# What does Alteromonas arginine decarboxylase want from a minibinder?

An isoleucine on a helix of arginine decarboxylase from Alteromonas sits at the heart of this site, with side chains from all three helices of a 63-residue minibinder gathered around it.

Target sequence: MYQPPYKIENLDNWICITLRGVWDMATNIQYLSALANELNAKKGKSFNIAVDMRGWVVPFSEITERIKAPIHLDRRNQRCEVWLEEQGMKVDHIADKFFNEQHVKLTRTYSSSDFLAHIKVLENEPLVSHMSQWLQQNQVDKQN

Starting binder: SNFMTAEELIKALVKELARELVEEHGDDDEVIEVAKELIGNGAFNKEMRKLFREAIKEIRRSQ

Folding the sequences together gives this model.
């Protein structure tokens, strides 16, 4: 079943993002533009971000690899970010580039149960249930 | 000073994609239309079009 390369949704005060499949450079540009627009739309409102990276093939960009400086998104009203990664997924360089020397706490998790456990520390049961449904609705096709 | 903004990153990626497209297409309008098709109408707004035109101009000047 086709899944889009990314999807950005709002669940209460959380921006919920899925990343899927193999990206080309155009997709990377499209995503970054969409993310930047979503963050700008949160001006004056407190929010968090959840990113589900299951089934994502981490894109390689020669120009991105040459950039040594941290990359700062507009996180002024962002309180935290929680990632759902796959075991062995190599995204340390992304975490370093986008969160180094920033006020936002990044929590990285490697299973749906660990992800939901962290959401439960932060939120009430209705939102945890919505997040669980969001993860279930966006499960990865295991026959890649 | 010691960081790159999202806008600067996008501009760098646009320049890289434009470089690839200019090699495949000789006409600047064709490059723009292919870029629009690849990136999608929603993301290919006025600012994105301007970034691509500036990148193409720079690339052609250096050839």
């Amino acid at each position: 079943m086709y899944q889009p390369p990314y999807k950005i949704e709002n669940l209460d005060n959380w921006i919920c993002i899925t990343l899927r499949g193999v990206w080309d450079m155009a997709t990377n540009i499209q995503y970054l533009s969409a993310l930047a627009n979503e963050l700008n739309a949160k001006k004056g409102k407190s929010f968090n971000i959840a990113v589900d990276m299951r089934g994502w093939v981490v894109p390689f960009s020669e120009i991105t690899e040459r950039i040594k400086a941290p990359i700062h998104l507009d996180r002024r009203n962002q309180r935290c970010e929680v990632w759902l990664e796959e075991q062995g997924m190599k995204v340390d360089h992304i975490a370093d580039k986008f969160f180094n020397e920033q006020h936002v706490k990044l929590t990285r998790t490697y299973s749906s149960s660990d992800f939901l456990a962290h959401i439960k520390v932060l939120e009430n049961e209705p939102l945890v249930s919505h997040m669980s449904q969001w993860l279930q609705q966006n499960q990865v096709d295991k026959q890649n | 000073s010691n960081f790159m903004t999202a806008e600067e990153l996008i501009k760098a990626l646009v320049k890289e994609l434009a470089r690839e497209l200019v090699e495949e297409h000789g006409d600047d309008d064709e490059v723009i239309e292919v870029a629009k098709e690849l990136i999608g109408n929603g993301a290919f707004n006025k600012e994105m079009r301007k970034l691509f035109r500036e990148a193409i101009k720079e690339i052609r000047r250096s050839q």

All structures and binding changes here are computed rather than measured, reflecting how a predictive model rates each variant's interface. Every mutation is in the binder, and each design is compared with the parent sequence, meaning the best so far.

## Design 1

Asn2 skims the target's Ala69 and Pro70, and Ile10, in the binder's first helix, rests on target Leu32 and Ser33. Is binding up, down or flat after asparagine 2 to proline and isoleucine 10 to phenylalanine?

Far down, in the prediction, with no reliable placement of the binder. The ring may be too bulky against the target helix, though proline could share the blame.

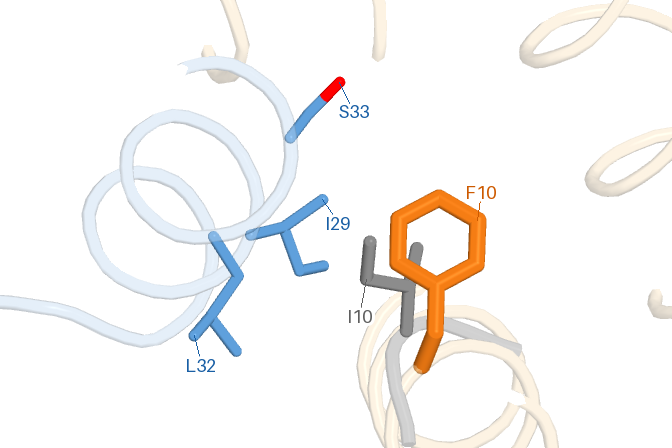
Isoleucine 10 to phenylalanine, overlaid on the parent's pose, with the old side chain gray, the new one orange and target Ile29, Leu32 and Ser33 blue. Dashes in these pictures mark polar contacts in a single prediction; a bond that most other predictions lack is treated as absent in the text.

## Design 2

In the binder's opening loop, Phe3 lies against target His72 and Met4 against target Ile67. If the binder carried asparagine 2 to aspartate, phenylalanine 3 to methionine and methionine 4 to tyrosine, would binding strengthen?

No, it is predicted to weaken. Met3 still meets His72, while Tyr4 keeps the backbone hydrogen bonds to target Pro70 and His72 and adds target Ile71. These contacts do not explain the loss.

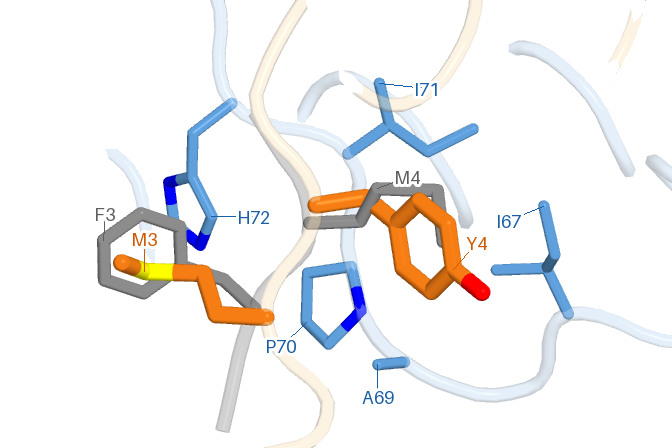
Methionine 4 to tyrosine and phenylalanine 3 to methionine, beside target Ile67, Ile71 and His72.

## Design 3

Phe3 touches target His72, Ile10 target Leu32 and Ser33, and Leu13 the target's central Ile29. What comes of phenylalanine 3 to asparagine, isoleucine 10 to phenylalanine and leucine 13 to methionine?

Severely impaired binding is predicted, and the pose is uncertain. Phe10 recurs from design 1, which suggests crowding without isolating it.

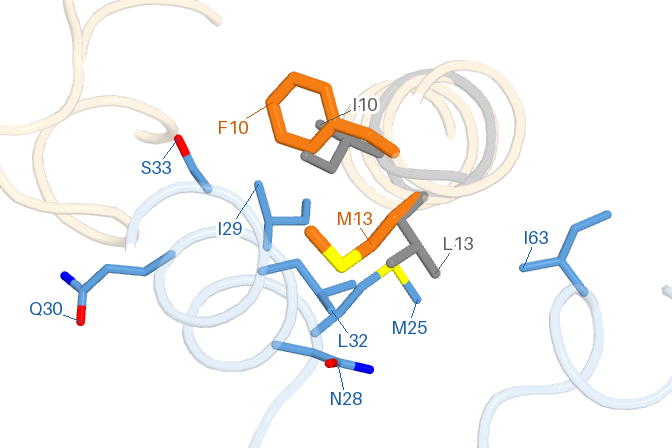
Leucine 13 to methionine and isoleucine 10 to phenylalanine, overlaid on the parent's pose near target Ile29, Leu32 and Ser33.

## Design 4

Leu13 and the second helix's Ile39 both lean on target Ile29, with Ile39 also covering target Ala26. Were the binder to carry leucine 13 to methionine and isoleucine 39 to valine, how would it fare?

It is predicted to be on par with the parent sequence. Flexible Met13 reaches target Met25, Asn28 and Ile29, while the shorter Val39 retains only its backbone hydrogen bond to target Gln30. Gains and losses may cancel.

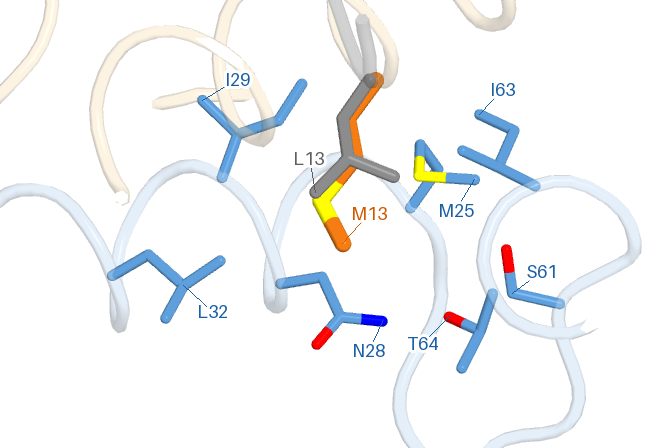
Leucine 13 to methionine, among target Met25, Asn28 and Ile29.

## Design 5

Asn2 grazes target Ala69 and Pro70, Phe3 meets target His72, and the second helix's Val31 has no lasting target contact. Is the combination of asparagine 2 to proline, phenylalanine 3 to asparagine and valine 31 to alanine a downgrade?

Yes, a large predicted downgrade, without a trustworthy pose. The opening loop may lose its fit, or alanine may leave the binder's own fold less well filled.

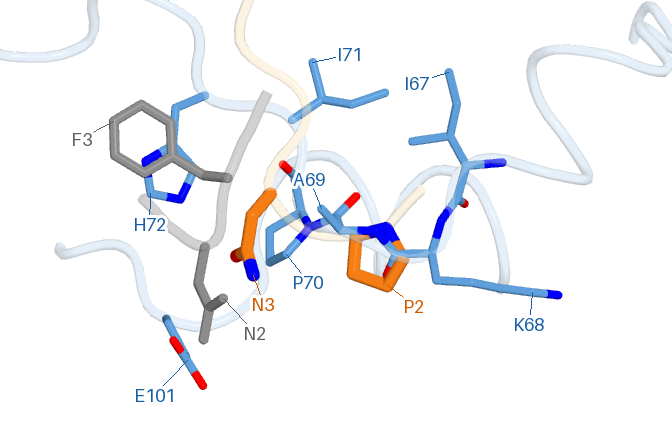
Phenylalanine 3 to asparagine and asparagine 2 to proline, overlaid on the parent's pose by target Ala69, Pro70 and His72.

## Design 6

Along the first helix, Leu13 touches target Ile29, Leu17 covers target Met25, Ala26 and Ile29, and Glu20 brushes that methionine. Would leucine 13 to isoleucine, leucine 17 to glutamate and glutamate 20 to arginine make it bind differently?

Yes, far more weakly in the model, which settles on no dependable arrangement. Burying glutamate's charge against a nonpolar patch is a plausible cause, although the other mutations may contribute.

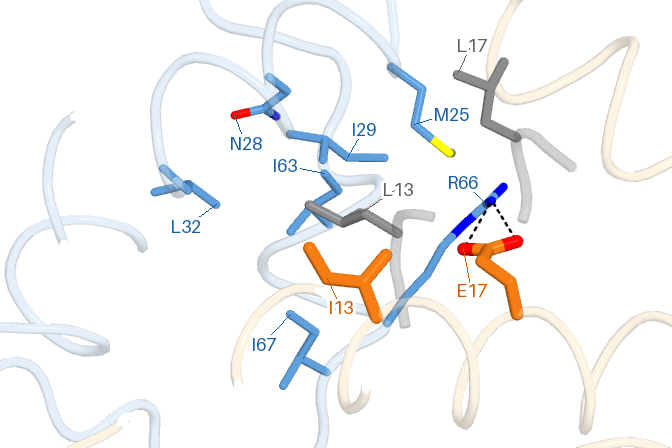
Leucine 13 to isoleucine and leucine 17 to glutamate, near target Met25 and Ile29.

## Design 7

Met4 lies on target Ile67, Leu9 nestles against target Leu32 and Ile71, and Leu38 just reaches target Ala26. Does binding go up, go down or stay flat with methionine 4 to serine, leucine 9 to isoleucine and leucine 38 to valine?

Computed binding goes sharply down, and no convincing complex emerges. Serine probably gives up nonpolar contact, and isoleucine, branching closer to the backbone, may fit poorly in leucine's place.

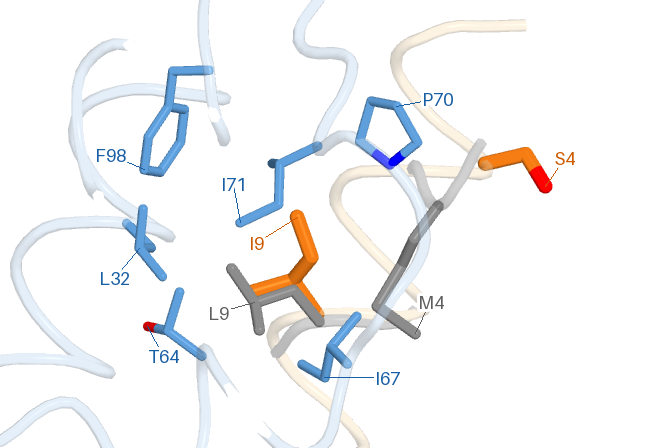
Leucine 9 to isoleucine and methionine 4 to serine, near target Leu32, Ile67 and Ile71.

## Design 8

Phe3 rests on target His72, while in the first helix Ala6 scarcely reaches target His72 and Leu73, and Ala12 grazes target Ile63. Would binding get stronger with phenylalanine 3 to tyrosine, alanine 6 to leucine and alanine 12 to glutamate?

Yes, it is predicted to strengthen, and all three mutations enter the parent sequence. Leu6 contacts target Leu32, Ala36 and Leu73 and forms a backbone hydrogen bond with target His72. Tyr3 adds target Pro70, and Glu12 has no steady partner. Filling a nonpolar hollow with leucine is an appealing explanation, but that mutation is not tested alone.

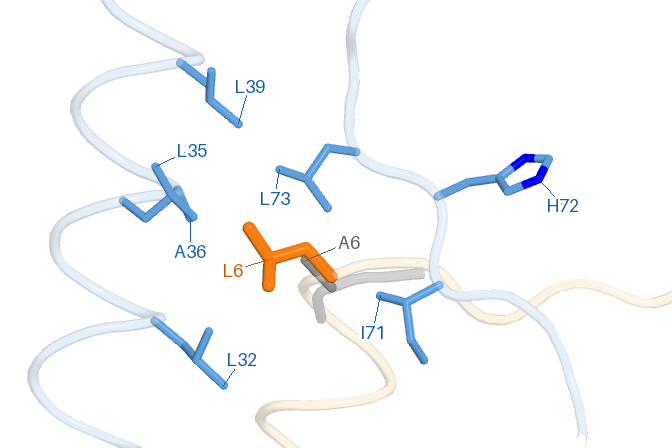
Alanine 6 to leucine, among target Leu32, Leu35, Ala36 and Leu73.

## Design 9

Leu17 and Ile39 share target Ala26 and Ile29, and Leu17 also touches target Met25. What is the outcome of leucine 17 to tyrosine with isoleucine 39 to valine?

Impaired binding, as modelled. Tyr17 keeps the same partners, but Val39 loses Ile29. That gap may be the cost, this time without the Met13 that possibly compensates in design 4.

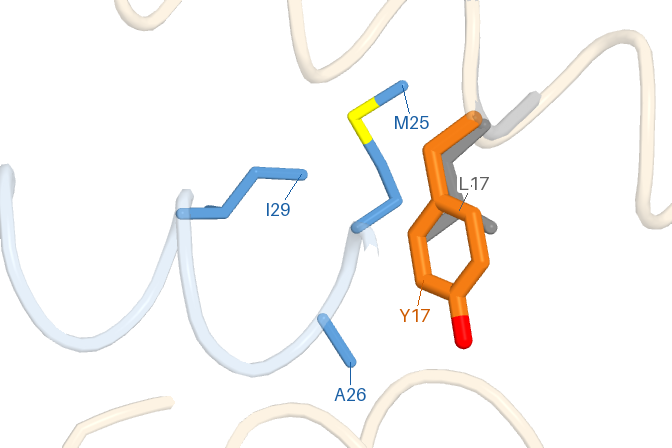
Leucine 17 to tyrosine, against target Met25, Ala26 and Ile29.

## Design 10

Leu17 covers target Met25, Ala26 and Ile29, while the second helix's Leu38 only skims that alanine. How would a binder carrying leucine 17 to tyrosine and leucine 38 to lysine fare?

It is expected to do better, and both mutations join the parent sequence. Their partners are unchanged, though Glu12 now reaches target Ile67. The broad ring may cover the patch more fully, or lysine may suit the interface's edge. The result also points to valine as the liability in design 9.

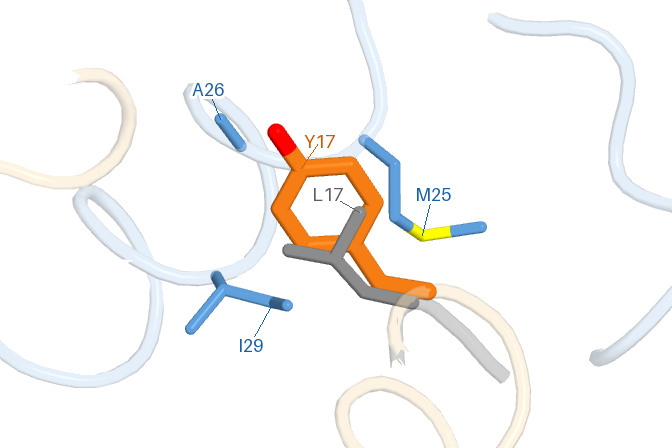
Leucine 17 to tyrosine, facing target Met25, Ala26 and Ile29.

## Design 11

Asn2 brushes target Ala69 and Pro70, Tyr3 meets target His72, and Tyr17 spans target Met25, Ala26 and Ile29. Should asparagine 2 to proline, tyrosine 3 to asparagine and tyrosine 17 to leucine count as a downgrade?

Yes, a predicted downgrade. Asn3 keeps His72 and hydrogen-bonds to target Glu101, and Leu17 keeps tyrosine's partners, but Glu12 loses target Ile67 and Ala43 loses target Gln30. Removing either ring may loosen the fit.

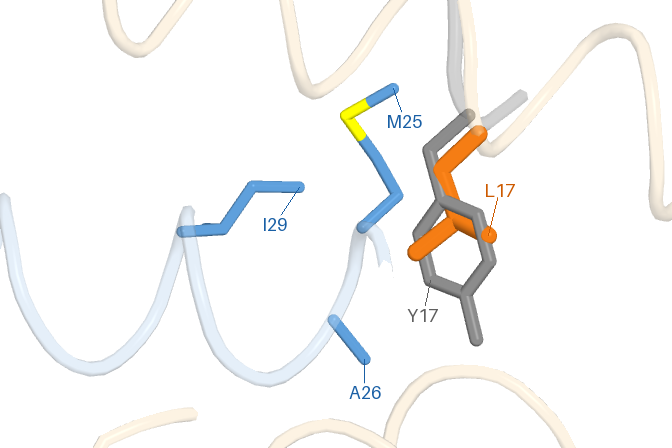
Tyrosine 17 to leucine, beside target Met25, Ala26 and Ile29.

## Design 12

Neither Arg19, in the binder's first helix, nor Gly26, in the following loop, steadily touches the target. Would arginine 19 to lysine and glycine 26 to proline make any difference to binding?

No, essentially none is predicted, and the parent sequence stays. The new residues also lack stable target contacts, which probably explains the tolerance.

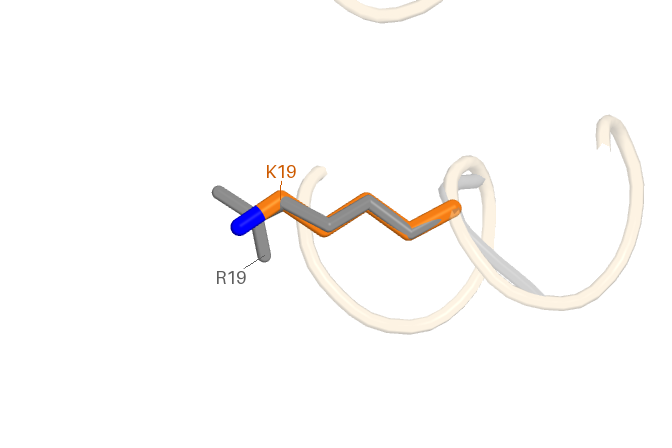
Arginine 19 to lysine, with no target residue close enough to draw.

## Design 13

Glu7 grazes target Ala36, Leu13 now rests on target Met25 and Ile29, and the loop residue Asn45 has no regular target partner. Is binding up, down or flat after glutamate 7 to asparagine, leucine 13 to asparagine and asparagine 45 to threonine?

Flat, by prediction, so none is kept. Asn13 hydrogen-bonds to target Asn28 and touches target Ile29 and Ile63. Finding a polar partner may repay the loss of leucine's greasy surface.

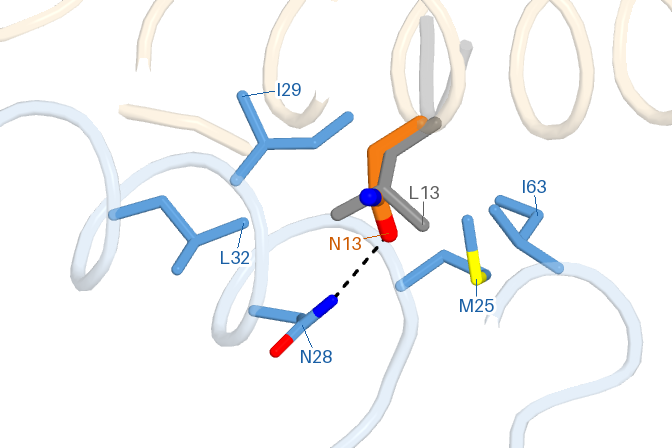
Leucine 13 to asparagine, near target Asn28, Ile29 and Ile63.

## Design 14

In the binder's loops, Asn2 lightly touches target Ala69 and Pro70, and Gly40 skims target Gln30. If it carried asparagine 2 to tryptophan and glycine 40 to glutamine, would binding strengthen?

No, modelled binding stays about the same, and neither is retained. Trp2 remains peripheral despite its size. Gln40 gains a backbone hydrogen bond to target Gln30 as Ile39 loses its own, apparently an even trade.

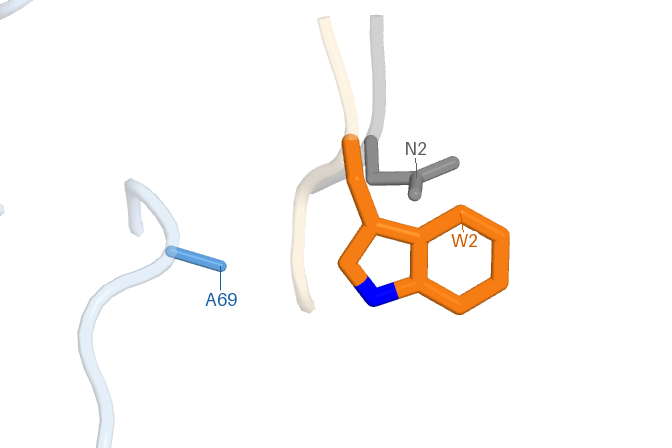
Asparagine 2 to tryptophan, beside target Ala69.

## Design 15

Val14 presses on target Ile29, which Tyr17 covers along with target Met25 and Ala26. How does binding respond to valine 14 to leucine and tyrosine 17 to leucine?

It is predicted to suffer. Both leucines touch Ile29, but position 17 loses Ala26, which the binder's Lys38 picks up. Ala43 also loses target Gln30, and Met48 loses target Ile29. The larger Leu14 may displace its neighbours, and the missing ring may matter too.

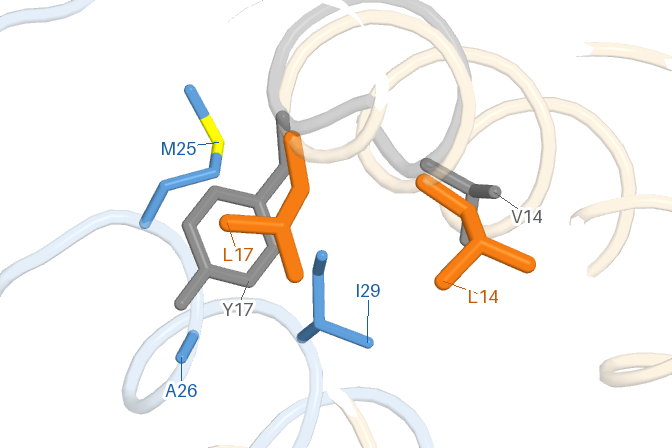
Tyrosine 17 to leucine and valine 14 to leucine, by target Met25, Ala26 and Ile29.

## Design 16

Leu13 contacts target Met25 and Ile29, the loop's Ala43 target Gln30, and the third helix's Met48 target Ile29. How would the binder fare with leucine 13 to phenylalanine, alanine 43 to valine and methionine 48 to glutamate?

Far worse than the parent sequence, the model predicts. Yet Phe13 adds target Asn28, Leu32 and Ile63, Val43 keeps Gln30, and Glu48 hydrogen-bonds to target Ser33. Trading nonpolar cover of Ile29 for a charge may outweigh these gains, as may crowding by the larger residues.

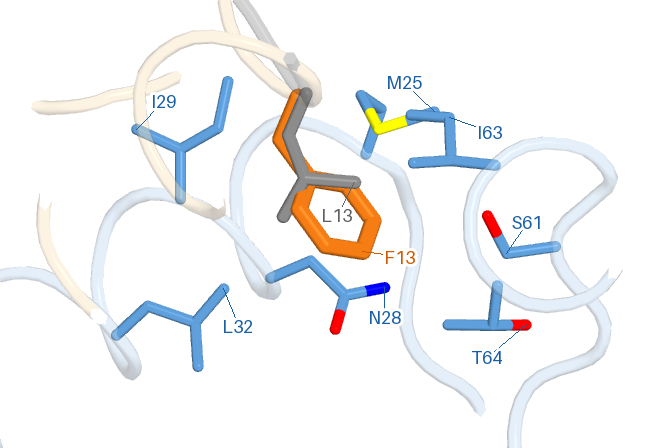
Leucine 13 to phenylalanine, among target Met25, Asn28, Ile29, Leu32 and Ile63.

## Design 17

Tyr3 lies on target His72, Tyr17 on target Met25, Ala26 and Ile29, and Lys38 grazes that alanine. Do tyrosine 3 to asparagine, tyrosine 17 to leucine and lysine 38 to leucine amount to a downgrade?

Yes, in the prediction they do. Asn3 hardly reaches His72, while the leucines keep their predecessors' partners. Undoing design 10 probably costs something, and the looser opening loop may add to it.

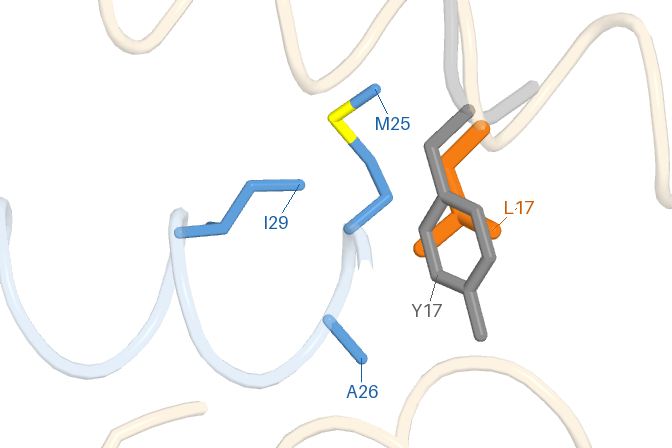
Tyrosine 17 to leucine, next to target Met25, Ala26 and Ile29.

## What do the predictions favor?

Design 10 is the best overall, with far better predicted binding than the start and a confidently modelled interface. It carries phenylalanine 3 to tyrosine, alanine 6 to leucine, alanine 12 to glutamate, leucine 17 to tyrosine and leucine 38 to lysine.

Final binder: SNYMTLEELIKELVKEYARELVEEHGDDDEVIEVAKEKIGNGAFNKEMRKLFREAIKEIRRSQ

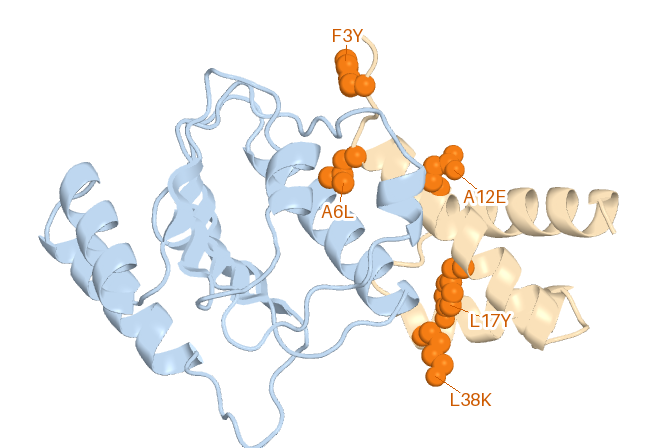
The final complex, with the target pale blue, the binder pale orange and side chains that differ from the start as orange spheres.

The predictions favor snug, largely nonpolar cover of target Ile29 by the binder's Val14, Tyr17, Ile39 and Met48, and aliphatic side chains at binder positions 6, 9 and 10 around target Leu32. In the opening loop, they favor an aromatic residue at 3 against target His72, and Met4 with its backbone bonded to target Pro70 and His72. Binder position 13 is more forgiving, accepting methionine or asparagine in the combinations tried.

Because the mutations come in groups, the warnings are inferences: avoid negative charge at binder positions 17 and 48, extra bulk at 10 and 14, asparagine at 3 and a shorter side chain at 39. Extra contacts alone do not ensure better predicted binding.